A nanobody against the DUF3077 domain-containing protein of Escherichia marmotae

The surface this binder covers is almost entirely helical, a face where oily side chains sit among acidic, basic and hydroxyl-bearing ones. It belongs to the DUF3077 domain-containing protein from Escherichia marmotae, and the binder is a nanobody, a single antibody domain that reaches its target mainly through three loops, CDR1, CDR2 and CDR3. The structures and effects described here are a prediction model's expectations, not measurements, and real binding may differ.

Target sequence: MCNKNTPDAAAEAIKTLMHALIDINYTAGLAKNKKDAVFTSSVLESIQIIAEHALNKSQNILIADVQEVHHA
Starting binder sequence: QVQLQESGGGLVQPGGSLRLSCAASGDIFSILMAGWYRQAPGHQRELVAVKGARGSENYTESVKGRFTISRDNARKMVYLQMNSLKPEDTAVYYCNALIKGRIGDSYRAGEYWGQGTQVTVSS

The predicted pose of the binder on its target:
């Protein structure tokens, strides 16, 4: 491994995505259990936010790693 | 730990107004969804209003046009403005939220409930 003090970017990005999937699964379960159309609409909004944040964060981790390697 | 605390309940005459507040405390990354439920004696708890992080608002039919849910994300507050109150609005009102709160070394989505605040509309 290239740097013992810096987490592997691929591993960090995967961890970010796995945490988001855990939260999405939990949140979807709430909507399934309540079976309320009003509640479900708001849950879908929450799921979109969780997914978007995780995609953006993981992409930024990977882009920064590519830029660091290129300049090294 | 993340906690929710309601305030603003009380006794009001029919046609009157009340504003309920809900304060979220603890190590909070974000509030993903917040809302209000109510429960009258002998009845099941029912959804009143819900507000999403992107501003969607949804209400049960019996309160549309009379109640308004709002949020202050910076202060981690949720509000329910209740106008044109009727005796059938008498209930304990509960704050409910989906929150990414600190668990160990990370944040996790979880559902949280307040202890409730009594609203009584005299008939």

Numbering runs sequentially along each chain, not by an antibody scheme. In the starting model, CDR3 lay along target residues His19, Asp23, Tyr26, Thr27 and Leu30, with binder Glu111 reaching target Lys34. CDR2 covered target Val38, Ser42, Glu45, Ile49 and Glu52. CDR1 sat on target Phe39, Ser42, Val43, Ser46 and Ile50, and framework residues Tyr37 and Leu47 touched the stretch from Lys34 to Phe39.

The first round took the starting design as the incumbent and paired Met33Gln in CDR1 with Ala109Lys in CDR3. Met33 packed on target Phe39, Ser42 and Val43, while Ala109 packed on target Asp23 and hydrogen-bonded to it through its backbone. The entry for Met33Gln with Ala109Lys lists its predicted effect on binding as strongly unfavorable, so the incumbent stayed. The model settled on no reliable placement, which leaves no new contacts to compare. Polar glutamine probably suits Phe39 and Val43 less well than methionine did, but the loss cannot be assigned to either mutation.

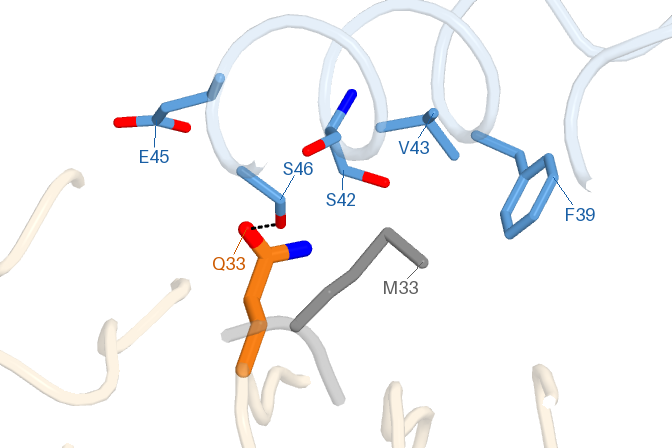
Met33Gln near target residues Phe39, Ser42, Val43, Glu45 and Ser46, with the old side chain gray, the new one orange and the target's residues blue. Only one of the repeated predictions is pictured each time, with dashes for its possible hydrogen bonds; a bond that most other predictions lack is treated as absent in the text.

The next round changed two CDR2 positions, Arg54Val and Asn58Ser. Arg54 packed on target Glu45 and Ile49 and formed a salt bridge with target Glu52; Asn58 packed on target Val38. The Arg54Val, Asn58Ser variant is thought to leave this binder far less able to bind the target, and it was set aside. Val54 still packed on Glu45 and Ile49, and Ser58 on Val38, but the salt bridge was gone. Losing a positive charge opposite Glu52 is the likeliest reason.

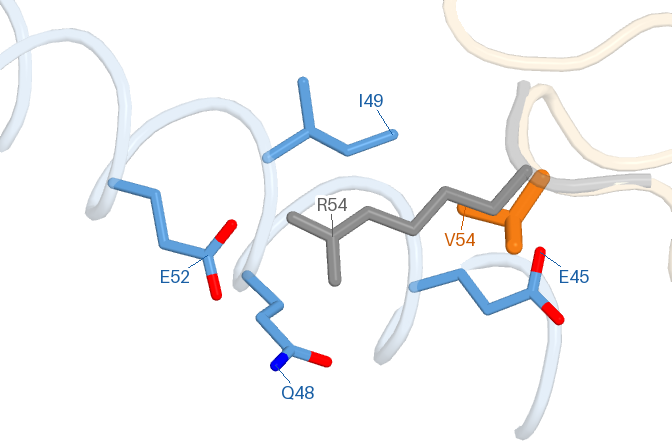
Arg54Val beside target residues Glu45, Gln48, Ile49 and Glu52.

Phe29Leu in CDR1 and Glu111Asp at the end of CDR3 came next. Phe29 had no lasting contact with the target. Glu111 hydrogen-bonded to target Tyr26 through its backbone, packed on target Leu30 and formed a salt bridge with target Lys34. Provided both mutations are present, the binder's hold on the target is predicted to loosen, so the incumbent was kept. Asp111 retained the backbone bond and packed on Tyr26 and Leu30, but lost Lys34. Aspartate carries the same charge on a shorter side chain, which may be why the salt bridge failed.

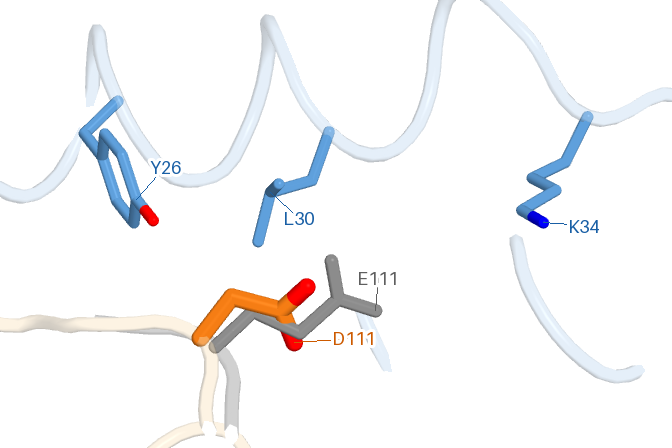
Glu111Asp beside target residues Tyr26, Leu30 and Lys34.

The following round returned to CDR2 with Ala53Leu and Ser56Thr. Ala53 hydrogen-bonded to target Glu45 through its backbone, and Ser56 also hydrogen-bonded to Glu45. The interaction made by the Ala53Leu, Ser56Thr variant is predicted to gain strength over the incumbent, and it became the new incumbent. Both bonds to Glu45 remained, Leu53 now packed on target Ile49 as well, and binder Val50 lost its packing on Val38. Oily contact between Leu53 and Ile49 plausibly helped, although the share owed to Thr56 is unknown.

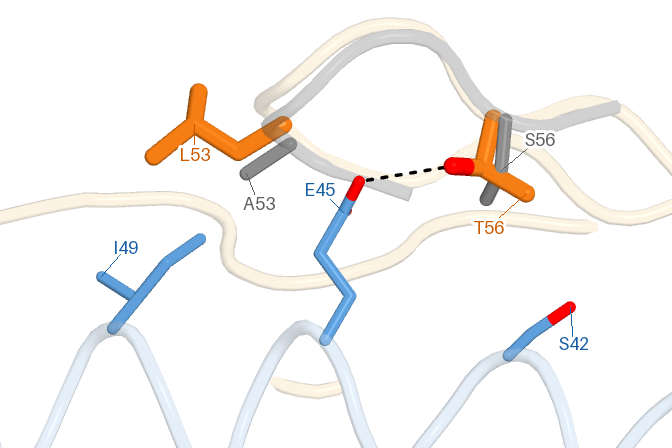
Ala53Leu and Ser56Thr beside target residues Ser42, Glu45 and Ile49.

On that design, Gly52Pro was combined with Asn58Tyr, again in CDR2. Gly52 only grazed target Glu45, whereas Asn58 packed on target Val38 and hydrogen-bonded to target Ser42. Relative to the incumbent, Gly52Pro with Asn58Tyr is predicted to make the interaction with the target much weaker, and neither mutation was carried forward. Tyr58 still packed on Val38 but lost Ser42. The backbone bonds from binder Leu53 and Arg54 to Glu45 also disappeared, as did Leu47's packing on Asp36. Proline's rigidity may have disturbed the loop, though the two mutations cannot be separated.

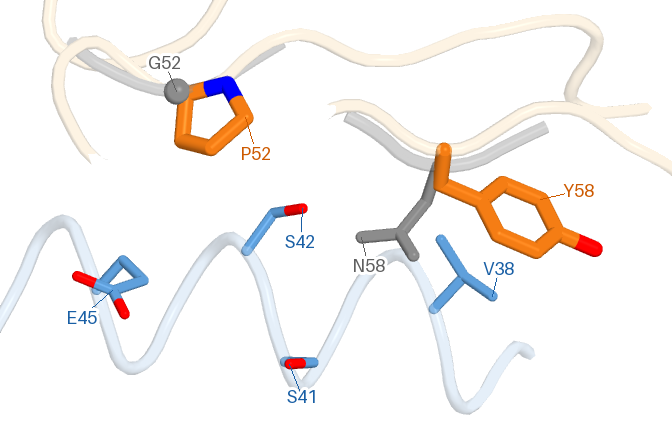
Asn58Tyr and Gly52Pro near target residues Val38, Ser41, Ser42 and Glu45.

Leu53His in CDR2 was then tried with Tyr107Lys in CDR3. Leu53 packed on target Ile49 and held target Glu45 through its backbone; Tyr107 made only a passing contact with target Asp23. Leu53His with Tyr107Lys vs. the incumbent: much weaker, by prediction, so the incumbent stood. No dependable pose emerged to show what the new residues would touch. Histidine is more polar than leucine and probably a poorer partner for Ile49, but the contribution of Lys107 remains open.

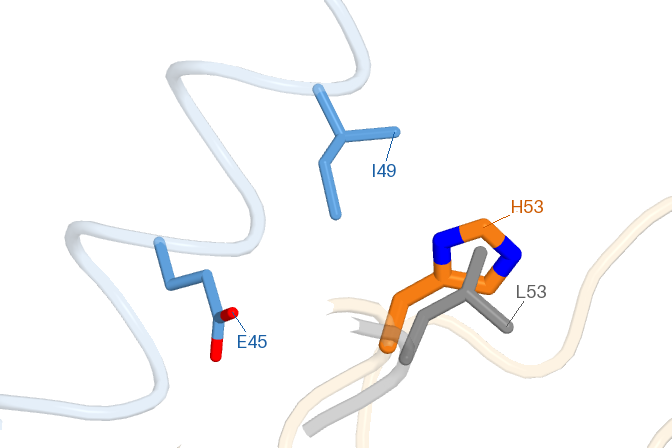
Leu53His beside target residues Glu45 and Ile49.

Another round joined Met33Val in CDR1 to Gly55Asn in CDR2. Met33 still lay on target Phe39, Ser42 and Val43, and Gly55 lightly touched target Glu45. The entry for Met33Val with Gly55Asn lists its expected effect on binding as strongly unfavorable, and the incumbent was unchanged. Val33 packed on the same three residues, while Asn55 made no lasting contact. Elsewhere, Leu53's backbone bond moved from Glu45 to Ser46, Arg54's backbone bond to Glu45 was lost, Phe29 left His53, and Val50 gained Val38 and Phe39. The weaker grip on Glu45 may matter, but these contacts do not fully explain so large a drop.

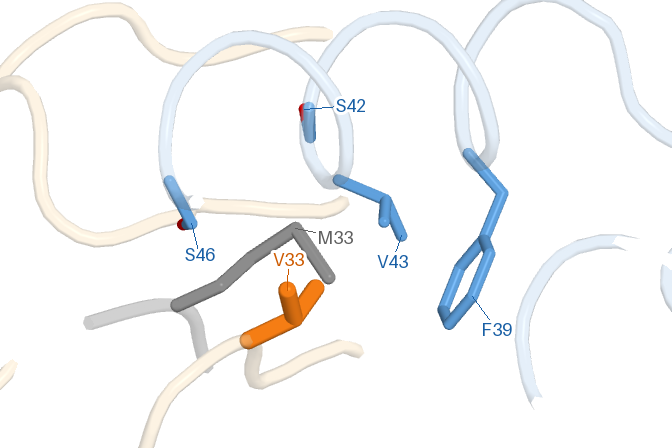
Met33Val beside target residues Phe39, Ser42, Val43 and Ser46.

Arg54Tyr and Asn58His followed, both in CDR2. Arg54 packed on target Glu45 and Ile49, bonded to Glu45 through its backbone and paired its charge with target Glu52. Asn58 packed on target Val38 and hydrogen-bonded to target Ser42. The Arg54Tyr, Asn58His variant is thought to leave this binder far less able to bind the target, so the incumbent remained. The modelled pose was too uncertain to supply new contacts. Tyrosine has no positive charge to offer Glu52, a likely part of the loss.

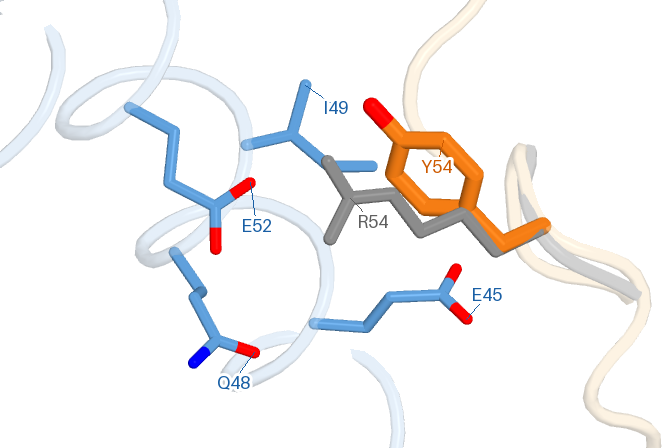
Arg54Tyr, laid onto the earlier design's pose, beside target residues Glu45, Gln48, Ile49 and Glu52.

Asn58Leu was next paired with Arg108Leu in CDR3. Asn58 had the same contacts with Val38 and Ser42. Arg108 packed on target His19, hydrogen-bonded to it, including to its backbone, and formed a salt bridge with target Asp23. Provided these two mutations are present, the binder's hold on the target is predicted to loosen greatly, and they were dropped. Again there was no trustworthy placement to examine. Leucine cannot replace arginine's charge opposite Asp23, which probably hurt, while the effect of Leu58 could not be isolated.

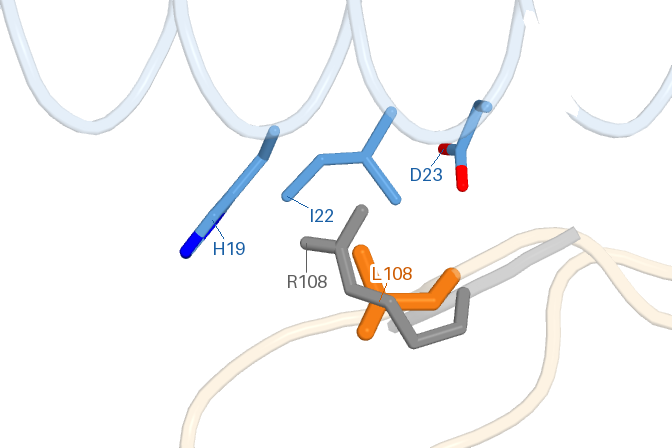
Arg108Leu, laid onto the earlier design's pose, beside target residues His19, Ile22 and Asp23.

Two small CDR3 residues were enlarged in the next round, through Ser106Tyr and Gly110Leu. Ser106 brushed target His19, and Gly110 did little more than graze target Tyr26. The interaction made by the Ser106Tyr, Gly110Leu variant is predicted to gain strength over the incumbent, so both mutations were kept in a new incumbent. Tyr106 packed on target Lys15 and His19, Leu110 packed on Tyr26, and Thr56 gained packing on Ser42. The larger side chains probably helped by filling more of the contact surface, though their separate shares are unknown.

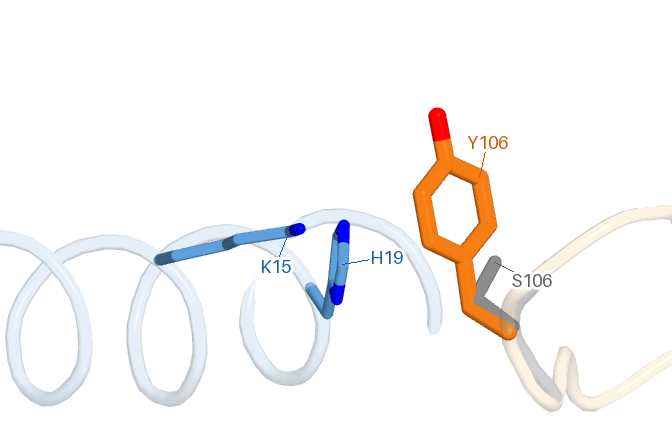
Ser106Tyr beside target residues Lys15 and His19.

Work on CDR2 resumed with Leu53Asn and Thr56Arg. Leu53 packed on target Ile49 and bonded to target Glu45 through its backbone; Thr56 packed on target Ser42 and hydrogen-bonded to Glu45. Relative to the incumbent, Leu53Asn with Thr56Arg is predicted to make the interaction with the target weaker, and the incumbent held its place. Asn53 merely skimmed Glu45 and Ile49, and Arg56 found no lasting partner. Leu32 lost Ile49, while Lys100 gained a salt bridge with Asp23. Polar asparagine is likely a poor match for Ile49, and arginine's charge did not secure Glu45 in the model.

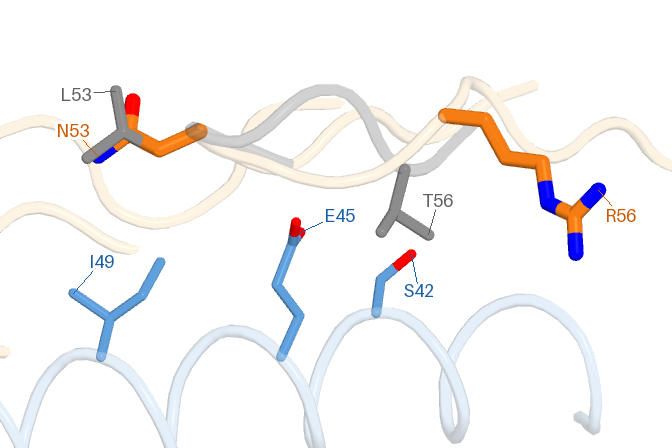
Leu53Asn and Thr56Arg beside target residues Ser42, Glu45 and Ile49.

Leu32Thr in CDR1 and Tyr106Asn in CDR3 were tested together. Leu32 packed on target Ile49 and Ile50 and hydrogen-bonded to target Ser46 through its backbone, and Tyr106 packed on target Lys15 and His19. Leu32Thr with Tyr106Asn vs. the incumbent: much weaker, as modelled, so neither was retained. The prediction gave no firm pose from which to read replacements. Threonine and asparagine are both smaller and more polar than the residues they replaced, so lost packing is a reasonable guess.

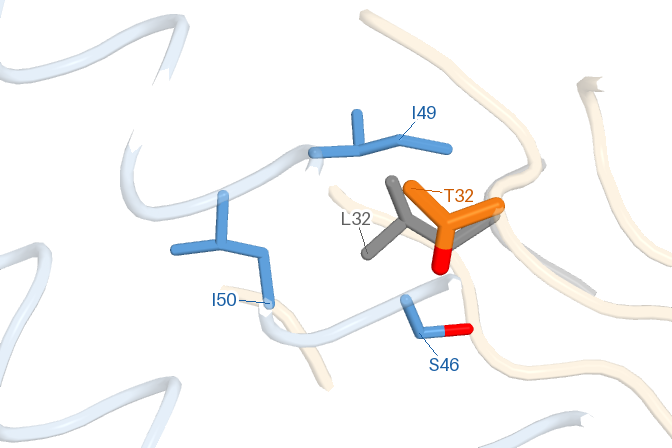
Leu32Thr beside target residues Ser46, Ile49 and Ile50.

Then Phe29Thr in CDR1 accompanied Leu53Trp in CDR2. Phe29 touched target His53 only lightly, while Leu53 kept its packing on Ile49 and its backbone bond to Glu45. The entry for Phe29Thr with Leu53Trp lists its predicted effect on binding as strongly unfavorable, leaving the incumbent in place. Trp53 still packed on Ile49 but lost Glu45, and Thr29 made no steady contact. Leu32 lost Ile49, Thr56 lost its packing on Ser42, and Asn58 lost its bond to Ser42; Val50 gained Val38 and Glu111 gained packing on Tyr26. Tryptophan may simply be too bulky here.

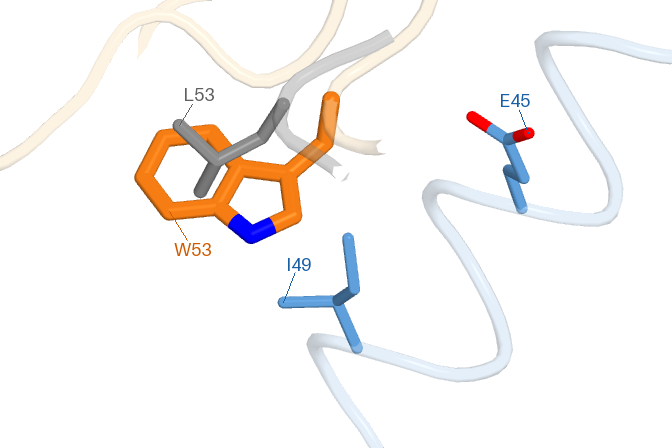
Leu53Trp beside target residues Glu45 and Ile49.

Val50Trp and Thr56Lys brought two longer side chains into CDR2. Val50 packed on target Ser42; Thr56 packed there too and hydrogen-bonded to target Glu45. The Val50Trp, Thr56Lys variant is thought to leave this binder less able to bind the target, and the incumbent continued. Trp50 packed on Phe39 instead, and Lys56 bonded to Ser41 rather than Glu45. Leu32's backbone bond to Ser46 and Leu47's packing on Phe39 were lost, while Glu111 gained packing on Tyr26. Tryptophan's bulk may have displaced its neighbors, but either mutation could be responsible.

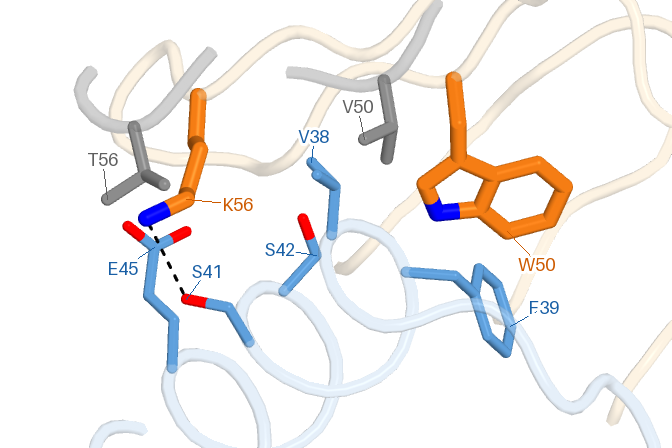
Thr56Lys and Val50Trp near target residues Val38, Phe39, Ser41, Ser42 and Glu45.

A subtler pair followed, Leu53Ala in CDR2 and Leu98Ile in CDR3. Leu53 had its usual contacts with Ile49 and Glu45, and Leu98 packed on target Thr27. Provided this pair is present, the binder's hold on the target is predicted to loosen, so the incumbent was retained. Ala53 kept the backbone bond to Glu45 but not the packing on Ile49, and Ile98 packed on Thr27 and Leu30. Leu32 lost Ile49 and Thr56 lost its packing on Ser42, while Val50 gained Val38. The smaller alanine probably left Ile49 poorly covered.

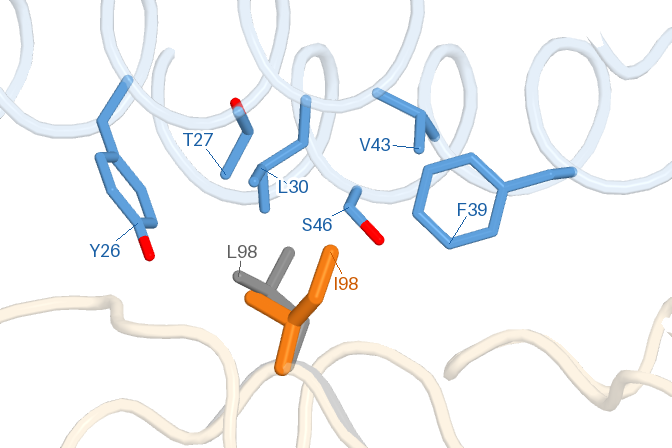
Leu98Ile near target residues Tyr26, Thr27, Leu30, Phe39, Val43 and Ser46.

Thr56Leu in CDR2 was joined with Arg108Gly in CDR3. Thr56 packed on target Ser42 and hydrogen-bonded to target Glu45, and Arg108 formed a salt bridge with target Asp23. The interaction made by the Thr56Leu, Arg108Gly variant is predicted to lose much of its strength against the incumbent, which therefore stayed. Leu56 packed on Ser41 without bonding to Glu45, and Gly108 barely reached Asp23. Leu32's bond to Ser46, Leu47's packing on Val38 and Val50's on Ser42 also went, although Glu111 gained packing on Tyr26. Lost polar and charged pairing is the likely cause.

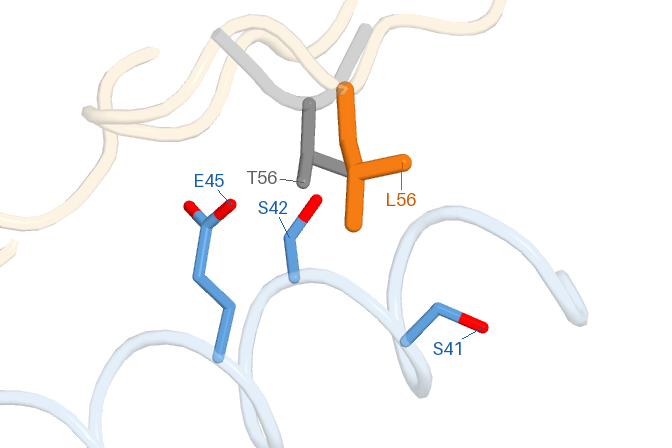
Thr56Leu beside target residues Ser41, Ser42 and Glu45.

The last round combined Gly55Asp in CDR2 with Ala109Val in CDR3. Gly55 made slight contact with target Glu45; Ala109 packed on target Asp23 and bonded to it through its backbone. Relative to the incumbent, Gly55Asp with Ala109Val is predicted to make the interaction with the target stronger, and both mutations were adopted. Val109 kept Asp23 and added packing on Ile50. Asp55 gained a backbone bond to Glu45 despite bringing a like charge close to it, and Thr56 gained packing and a backbone bond there. Val50 lost Ser42, Asn58 lost its packing on Val38, and Leu98 lost Thr27. Valine's oily contact with Ile50 is a plausible help, but the gain cannot be divided.

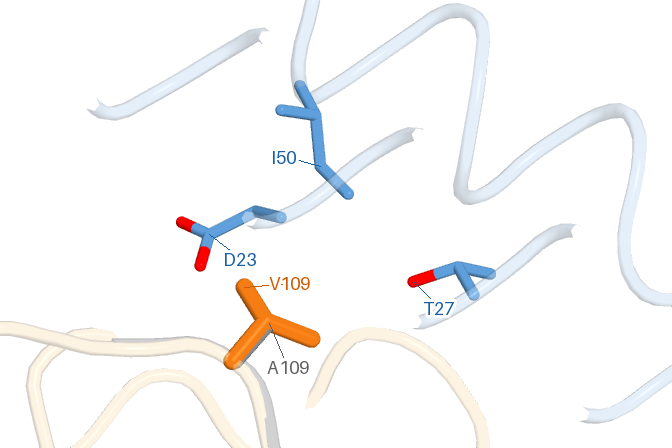
Ala109Val beside target residues Asp23, Thr27 and Ile50.

That design finished as the overall best, with a confidently modelled interface and predicted binding far stronger than the start. It carries Ala53Leu, Gly55Asp, Ser56Thr, Ser106Tyr, Ala109Val and Gly110Leu.

Final binder sequence: QVQLQESGGGLVQPGGSLRLSCAASGDIFSILMAGWYRQAPGHQRELVAVKGLRDTENYTESVKGRFTISRDNARKMVYLQMNSLKPEDTAVYYCNALIKGRIGDYYRVLEYWGQGTQVTVSS

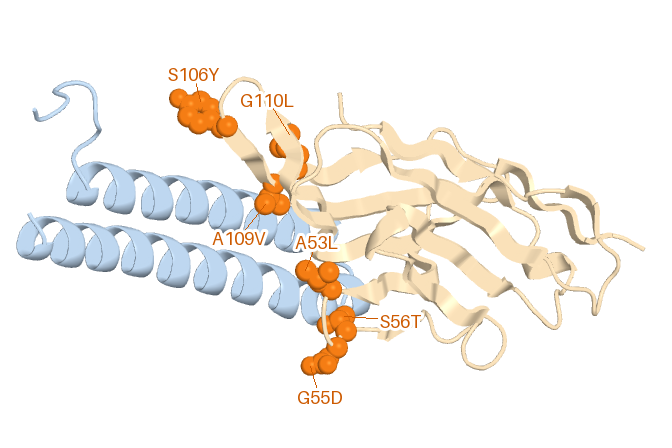
The whole final complex, with the target pale blue, the binder pale orange, and the side chains that differ from the start shown as orange spheres.

For the next binder to this target, the predictions favor oily side chains over the middle of the site: leucine at 32 and 53 against target Ile49, with Leu32 also on Ile50, and methionine at 33 against Phe39 and Val43. At 53, alanine, asparagine, histidine and tryptophan all appeared in weaker variants, so both size and oiliness seem to matter. Charge belongs at the edges: arginine at 54 for Glu52, arginine at 108 for Asp23, and glutamate, rather than the shorter aspartate, at 111 for Lys34. Threonine at 56 suits Glu45 and Ser42 better in the model than arginine, lysine or leucine did, and asparagine at 58 is worth keeping for Ser42. In CDR3, tyrosine at 106, valine at 109 and leucine at 110 add packing on His19, Ile50 and Tyr26. The things to avoid are removing those charges, placing polar residues over Ile49, and crowding CDR2 with proline at 52 or tryptophan at 50 or 53. Because every round changed two positions at once, these remain preferences rather than proven single effects, and Asp55 is the least certain, since its charge matches that of nearby Glu45.